A binder at this site had to cover exposed aromatic and aliphatic side chains while accommodating the charged residues and backbone polar groups scattered among them. The target was a cyclic nucleotide-binding domain-containing protein from Bacteroidota, possibly a single domain of it, and the binder was a 63-residue minibinder. All structures and effects on binding were computed, not measured, and may be mistaken.

Target sequence: MDNETFFRLKAFFSQVPLDKEEEHHFKSLWSVKTFNQYDLITEAGNIERYFYFVLDGVQAIYILNEKGEKVVLGFSYSGSPSGVFDSFISKQPSSTFLEALKPSKLLGITFKDYQSLFSIYPDFNVWGHQFFQQILFGRLHREVELLTLSAEQRYITFMQRCPEELKVIPQKYLASYLNMKPETFSRLRTKN

Starting design: SGNYLYFDDDTLASMFSGPSDEDLQEIIEWAREEGYDDFADKIENAKSPFEAGRAILDFFFRR

Predicted starting complex, target first:
Amino acid sequence: MDNETFFRLKAFFSQVPLDKEEEHHFKSLWSVKTFNQYDLITEAGNIERYFYFVLDGVQAIYILNEKGEKVVLGFSYSGSPSGVFDSFISKQPSSTFLEALKPSKLLGITFKDYQSLFSIYPDFNVWGHQFFQQILFGRLHREVELLTLSAEQRYITFMQRCPEELKVIPQKYLASYLNMKPETFSRLRTKN
Amino acid sequence: SGNYLYFDDDTLASMFSGPSDEDLQEIIEWAREEGYDDFADKIENAKSPFEAGRAILDFFFRR
């Protein structure tokens, strides 16, 4: 792992000071995973083996409805974590897919090695607590917005806050995530 | 607070605001060696951990 990649990773996980030996061990736990555009990183029915940190690319997590259409639940992108976290933690088969929407480069850590961080370096528990709180807050906020905002309000709010990387993926994923038809998304994009 | 994503940029900047002063100095020294003086200056002059975290996010993932 080069120094730039390590600083990206260390900054995201740095609630615990590590000495030089601990840093070497921490680096050794991560592996580079690369995916082509539209590769399935995690397929429904499989157990998620990895916690991922995104170095480059965009991923979507989704389910398939009765018509086989993608219902997008979330995105990950450069600088964010990724993976099917419920399957990863529970060791149960995923109900969802994780797909690379662009060529993607991720750092992956297995559950065993991930869990070892919290045993060896107990201060990683502070990071873990914050991490899952942020997931909970994000999911609750999205639920409230889906139930209370108009399609136009959801579009405007999303476009103000999303990273530029998400603005260039196919519109059908964005429309699905915002719970609107592609035609509605296209009209709102033109109007705004 | 519109968290439509696993993490929006404000949340990611908050997650990147955890480095100790020692960790930030290592990043600064590396950045200076590599010629990234503007980035090193932004971290050195940050007025809060969140401001430093935002500089880290922008440099590594949003340039």

In the starting model, the binder's N-terminal loop lay along target F75 and Y77, and its first helix lay against target F12 and G79. Its second helix faced target F7 and K10, and its C-terminal end reached target R8, F53 and S78. Each round was made on the working design, the best one up to that point, and compared with it.

Round 1 introduced D8G into the N-terminal loop, where the aspartate had only grazed target Y77 and R161. Predicted binding was impaired, and the substitution was dropped. The variant could not be placed reliably on the target. Losing a negative charge near R161, or making the loop more flexible, may have been responsible.

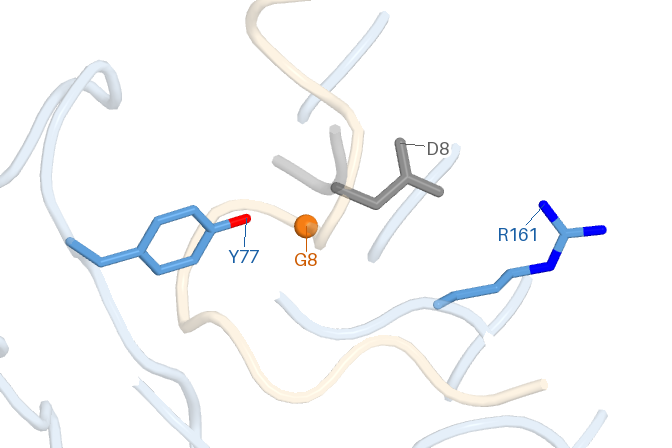
D8G near target Y77 and R161, with the variant laid onto the earlier pose and the old side chain in gray, the new one in orange and target residues in blue. In every panel, a dashed line is a polar contact in that particular model; a bond that most other predictions lack is treated as absent in the text.

Round 2 combined Y4H in the same loop with S14Q in helix 1. The old residues had made marginal contact with target Y177 and Q130, respectively. When the pair was introduced, predicted binding improved, and the variant became the working design. Neither new residue held a consistent contact. Binder M15 gained a backbone hydrogen bond to target S14 but left target F131, and binder L12 left target Y77. These contacts did not explain the gain, and this round alone could not assign it to either substitution.

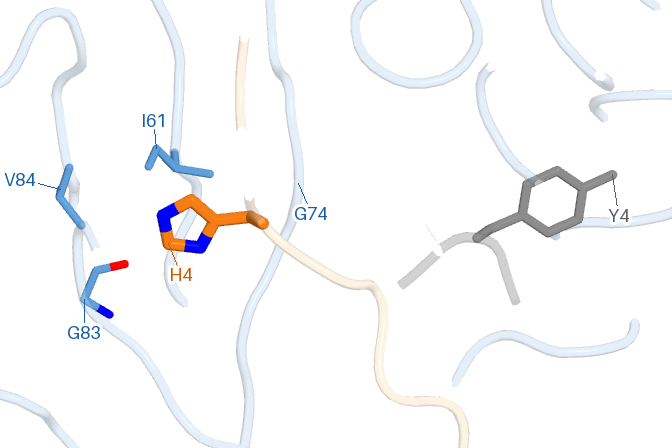
Y4H with target I61, G74, G83 and V84, the old binder laid onto the new pose.

Round 3 made R62K near the C terminus, where the arginine had hydrogen-bonded to the backbone of target S78 and formed a salt bridge with target E165. Compared with the working design, the variant showed a loss of predicted affinity and was set aside. The lysine found no lasting partner and the binder shifted, bringing its L5 against target F75, P81 and F85 while giving up backbone hydrogen bonds to target S14. Charge alone was apparently insufficient: the longer, branched arginine can engage a carboxylate and a backbone carbonyl together more readily than lysine can.

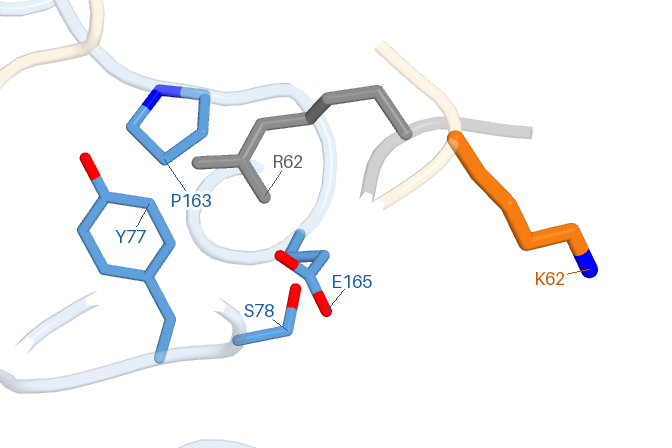
R62K with target Y77, S78, P163 and E165.

Round 4 introduced G2W near the N terminus, where the glycine had no regular contact with the target. The variant was predicted to lose affinity and was not kept. The tryptophan rested against target D86, and binder Y6 reached target F158. An acidic side chain offers little hydrophobic burial to an indole, which may not have compensated for the lost flexibility of glycine.

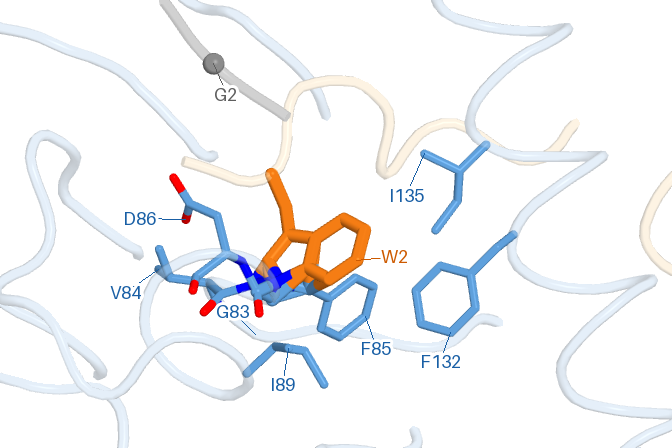
G2W with target V84, F85, D86 and I89, the old binder laid onto the new pose.

Round 5 made H4Y, restoring the original tyrosine in place of a loop histidine that had no persistent partner. In predicted binding, the variant was impaired, so histidine stayed. The tyrosine formed a backbone hydrogen bond to target Y177, but a salt bridge between binder D8 and target R161 disappeared. Because binder Q14 was retained, the comparison suggested that histidine had contributed to the gain in round 2, perhaps through the way the loop lay.

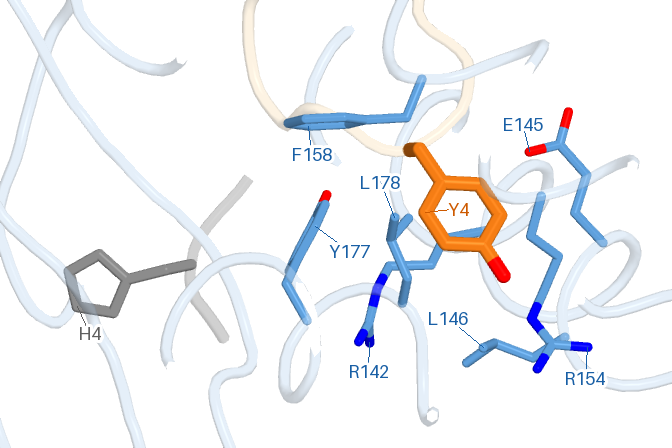
H4Y with target R142, E145, F158 and Y177, the old binder laid onto the new pose.

Round 6 introduced D23E in helix 2. The aspartate had formed a salt bridge with target K10 but also lay close to the like charge of target E23. With this substitution, predicted binding improved greatly, and the variant became the working design. The glutamate kept the salt bridge, leaned against target S14 and hydrogen-bonded to the backbone of target Q15 and V16, with no close approach to target E23. Nearby, binder M15, F16 and P19 gained contact with target F131, F53 and A11, respectively. The extra methylene probably let the carboxylate reach backbone donors while escaping repulsion, and glutamate is also generally better suited to a helix.

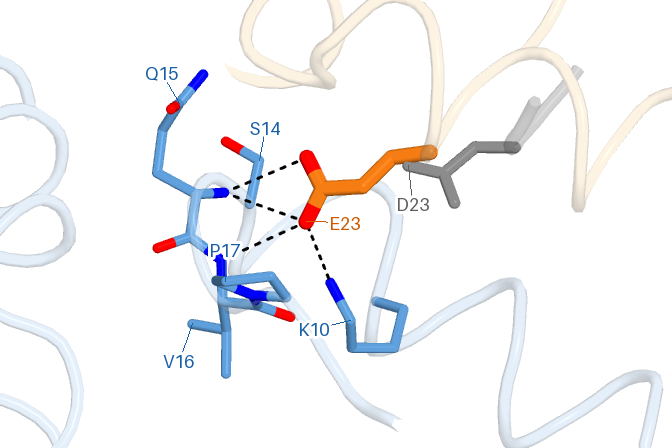
D23E with target K10, S14, Q15, V16 and P17.

Round 7 made F61I in helix 4, where the phenylalanine had been seated among target R8, F53, S78 and G79. Relative to the working design, the variant showed a large loss of predicted affinity and was discarded. No dependable binding mode emerged. A short, β-branched side chain presumably could not replace a flat ring that lay against an aromatic neighbor, an arginine and the backbone of a loop.

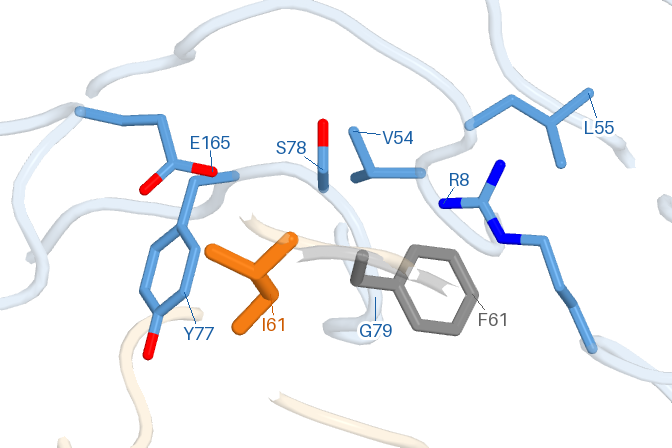
F61I with target R8, V54, L55, S78 and G79.

Round 8 paired L5D in the N-terminal loop with W30Y in helix 2. The leucine had brushed target F75, and the tryptophan had covered target E4 and F7. The variant was expected to lose affinity, and neither substitution was retained. The aspartate barely reached target G138, whereas the tyrosine preserved the tryptophan's partners and added target N3. Either a charge in place of a hydrophobic side chain or the smaller ring could have caused the loss.

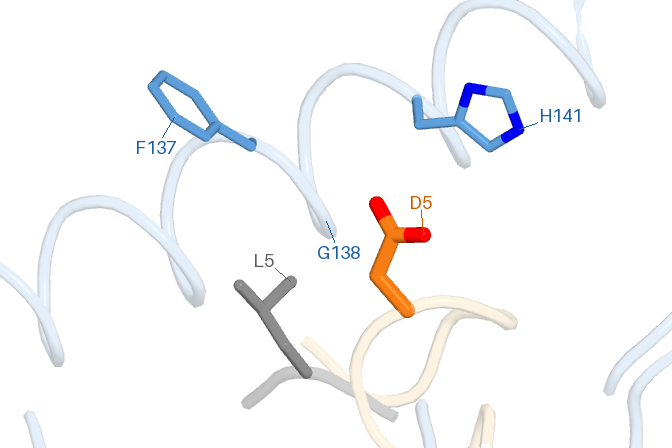
L5D with target F137, G138 and H141, the old binder laid onto the new pose.

Round 9 combined Y6W and D8S in the N-terminal loop. The tyrosine had lightly touched target F75, R139 and Y177, and the aspartate had lain at the edge of target Y77 and R161. Predicted binding was impaired, and the pair was dropped. The tryptophan nestled among target Y77, F158, R161, C162, P163 and L166, the serine remained peripheral, and binder M15 lost target W127. The broader aromatic contact may have been outweighed by removal of the charge at position 8, although the two effects were not separated.

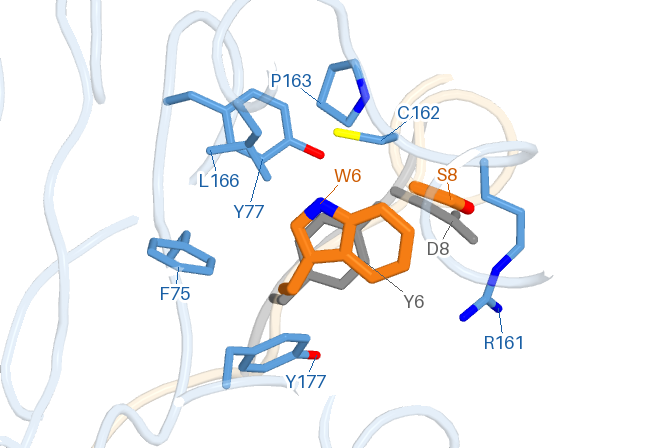
Y6W and D8S with target Y77, R161, C162, P163 and L166.

Round 10 introduced E26R in helix 2 together with F61D in helix 4. The glutamate had skimmed target F7 and L18, while the phenylalanine had filled the site formed by target R8, F53, S78 and G79. With both in place, predicted binding was severely weakened, and the variant was discarded. Its position on the target was uncertain. In light of round 7, replacing the ring with a small, charged group was the likelier cause, but the effect of E26R remained unknown.

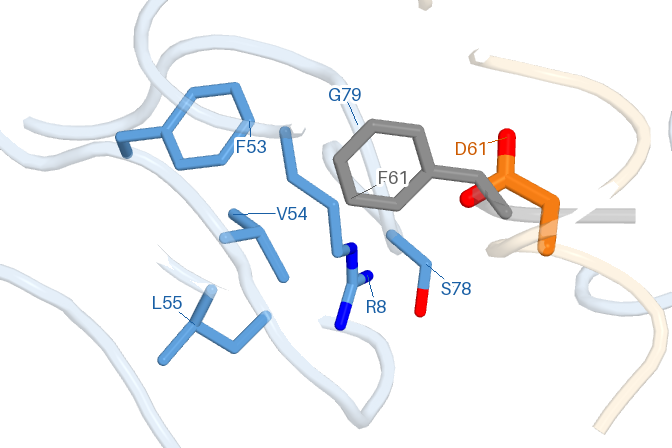
F61D with target R8, F53, S78 and G79.

Round 11 combined F16L in helix 1 with E23D in helix 2. The phenylalanine had contacted target A11, F12, F53 and G79, and the glutamate had engaged target K10, S14 and the backbone of Q15 and V16. Against the working design, the variant showed a large drop in predicted affinity and was not kept. The leucine retained only target A11. The aspartate kept the K10 salt bridge but lost the backbone hydrogen bonds and again approached target E23, while binder M15 left target W127 and F131. Undoing round 6 probably explained much of the loss, and the smaller side chain at position 16 may have added to it.

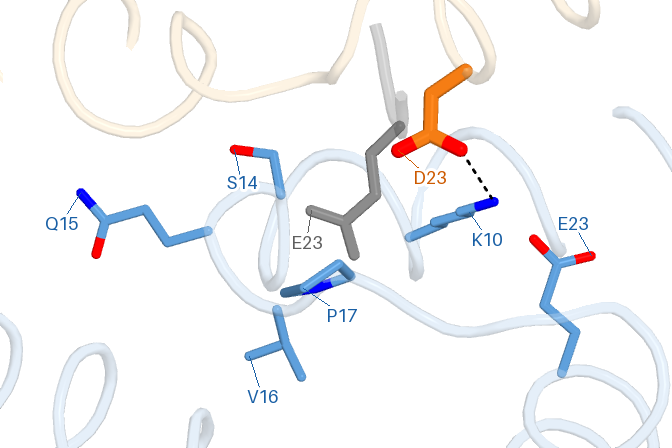
E23D with target K10, S14, Q15, V16 and E23.

Round 12 made the adjacent substitutions F61Y and R62I. The phenylalanine had sat against target R8, F53, S78 and G79, and the arginine had lain along target Y77 while bonding to S78 and E165. The variant was predicted to lose much of its affinity and was set aside. It gave no trustworthy model of the complex. Isoleucine could supply neither of the arginine's polar interactions, and the tyrosine hydroxyl may have lacked room, but neither was tested alone.

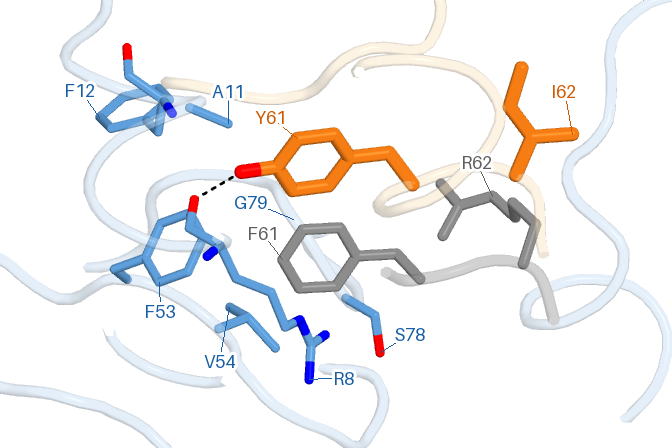
F61Y and R62I with target R8, F12, F53, S78 and G79.

Round 13 introduced F61L, replacing the ring held between target R8, F53, S78 and G79. Predicted binding was strongly impaired, and phenylalanine stayed. Again the binder could not be positioned with confidence. Leucine is hydrophobic and suits helices, so the result suggested that the site depended on the size and flat shape of the ring, and that β-branching alone had not explained round 7.

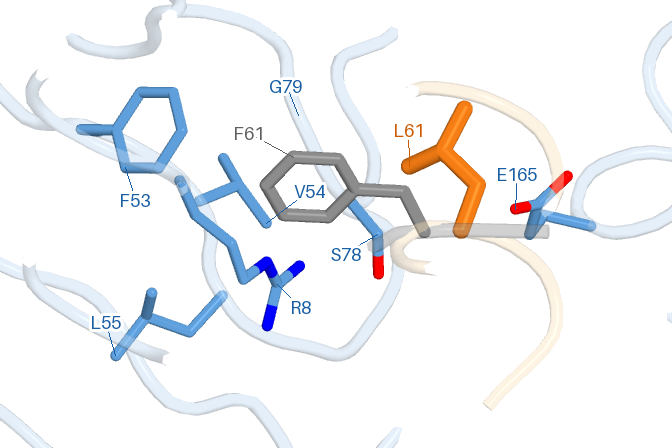
F61L with target R8, F53, S78, G79 and E165.

Round 14 made D8W at the loop position that lay loosely beside target Y77 and R161. Once it was introduced, predicted binding weakened sharply, and the variant was dropped. The tryptophan contacted target Y77, S80, P81, F131 and I135 and formed hydrogen bonds with F75 and Y77, but the binder moved. Binder F7 surrendered its backbone hydrogen bond to target Y77 and its contacts with P81 and F131, and went to target F158 and R161. The tryptophan thus appeared to displace an existing anchor. Like glycine and serine before it, it also removed the negative charge near R161.

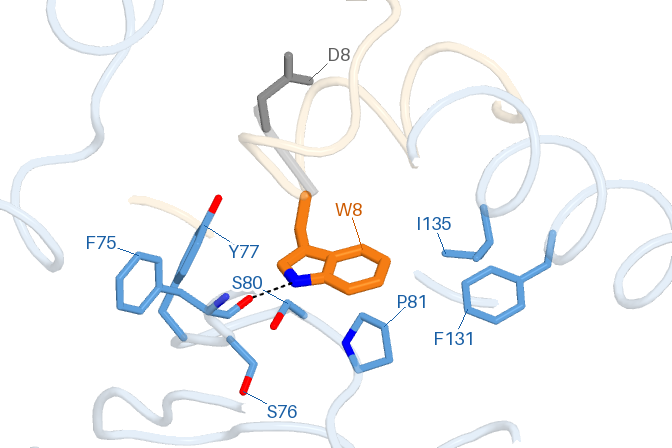
D8W with target F75, Y77, P81, F131 and I135.

Round 15 introduced P19F in the loop between helices 1 and 2, where the proline had rested on target A11 and S14. Compared with the working design, the variant showed a gain in predicted affinity and took its place. The phenylalanine kept both partners and extended onto target K10. Binder Y6 gained contacts with target Q134 and G138, and binder F7 with target F12, although binder M15, F16 and E23 lost target F131, F53 and S14, respectively. The larger ring probably covered more of this helical surface, including the aliphatic part of the lysine.

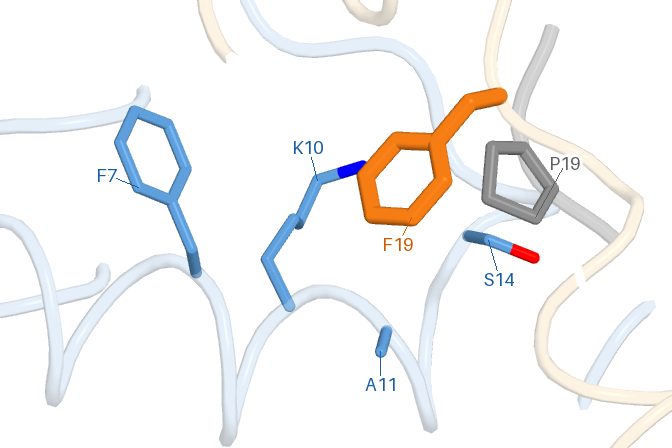
P19F with target F7, K10, A11 and S14.

Round 16 made H4F in the N-terminal loop, where the histidine by then hydrogen-bonded to target E145 and lay against target Y177. The variant was predicted to keep about the same affinity, and the working design stood. The phenylalanine settled elsewhere, against target P81, S82 and F85. Hydrophobic contact may have offset the lost hydrogen bond, consistent with a loop that could lie in more than one way.

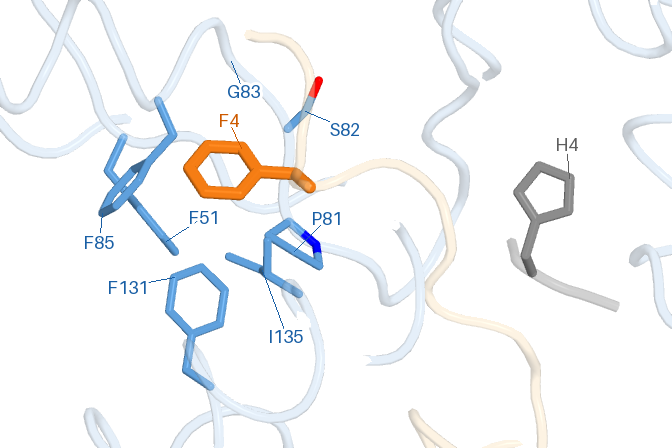
H4F with target P81, S82, F85 and F131, the old binder laid onto the new pose.

The best design overall was that of round 15, carrying Y4H, S14Q, P19F and D23E. It was predicted to bind far better than the starting design, and its interface was modelled with confidence.

Final design: SGNHLYFDDDTLAQMFSGFSDEELQEIIEWAREEGYDDFADKIENAKSPFEAGRAILDFFFRR

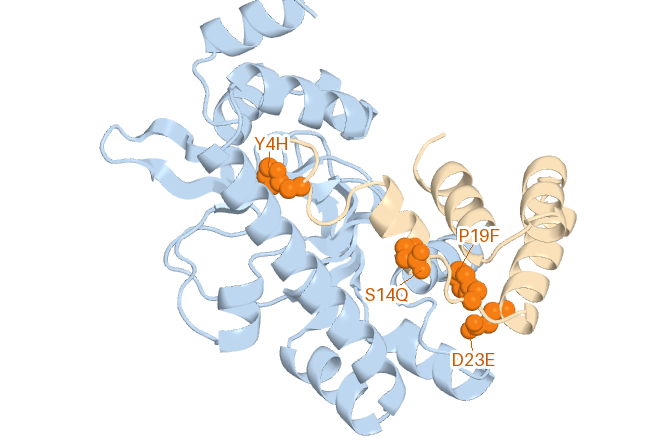
The final complex, with the target in pale blue, the binder in pale orange and the side chains carrying Y4H, S14Q, P19F and D23E as orange spheres.

Taken together, the predictions favored phenylalanine at binder position 61, against target R8, F53, S78 and G79, and arginine at 62, linking the target S78 backbone to E165. They favored glutamate over aspartate at 23, paired with target K10 and clear of target E23, and phenylalanine over proline at 19, covering target K10, A11 and S14. Binder F7, held at target Y77, P81 and F131, appeared to anchor the N-terminal loop, with aspartate preferred beside it at 8. At position 4, histidine was preferred to tyrosine and was later matched by phenylalanine. Binder L5, F16 and W30 supplied hydrophobic contact in the final model, but had been changed only in pairs with other residues, so their individual importance was less certain. The predictions argued against aliphatic replacements at 61, lysine at 62, and tryptophan at 2 or 8, where new contacts came with a lower expected affinity.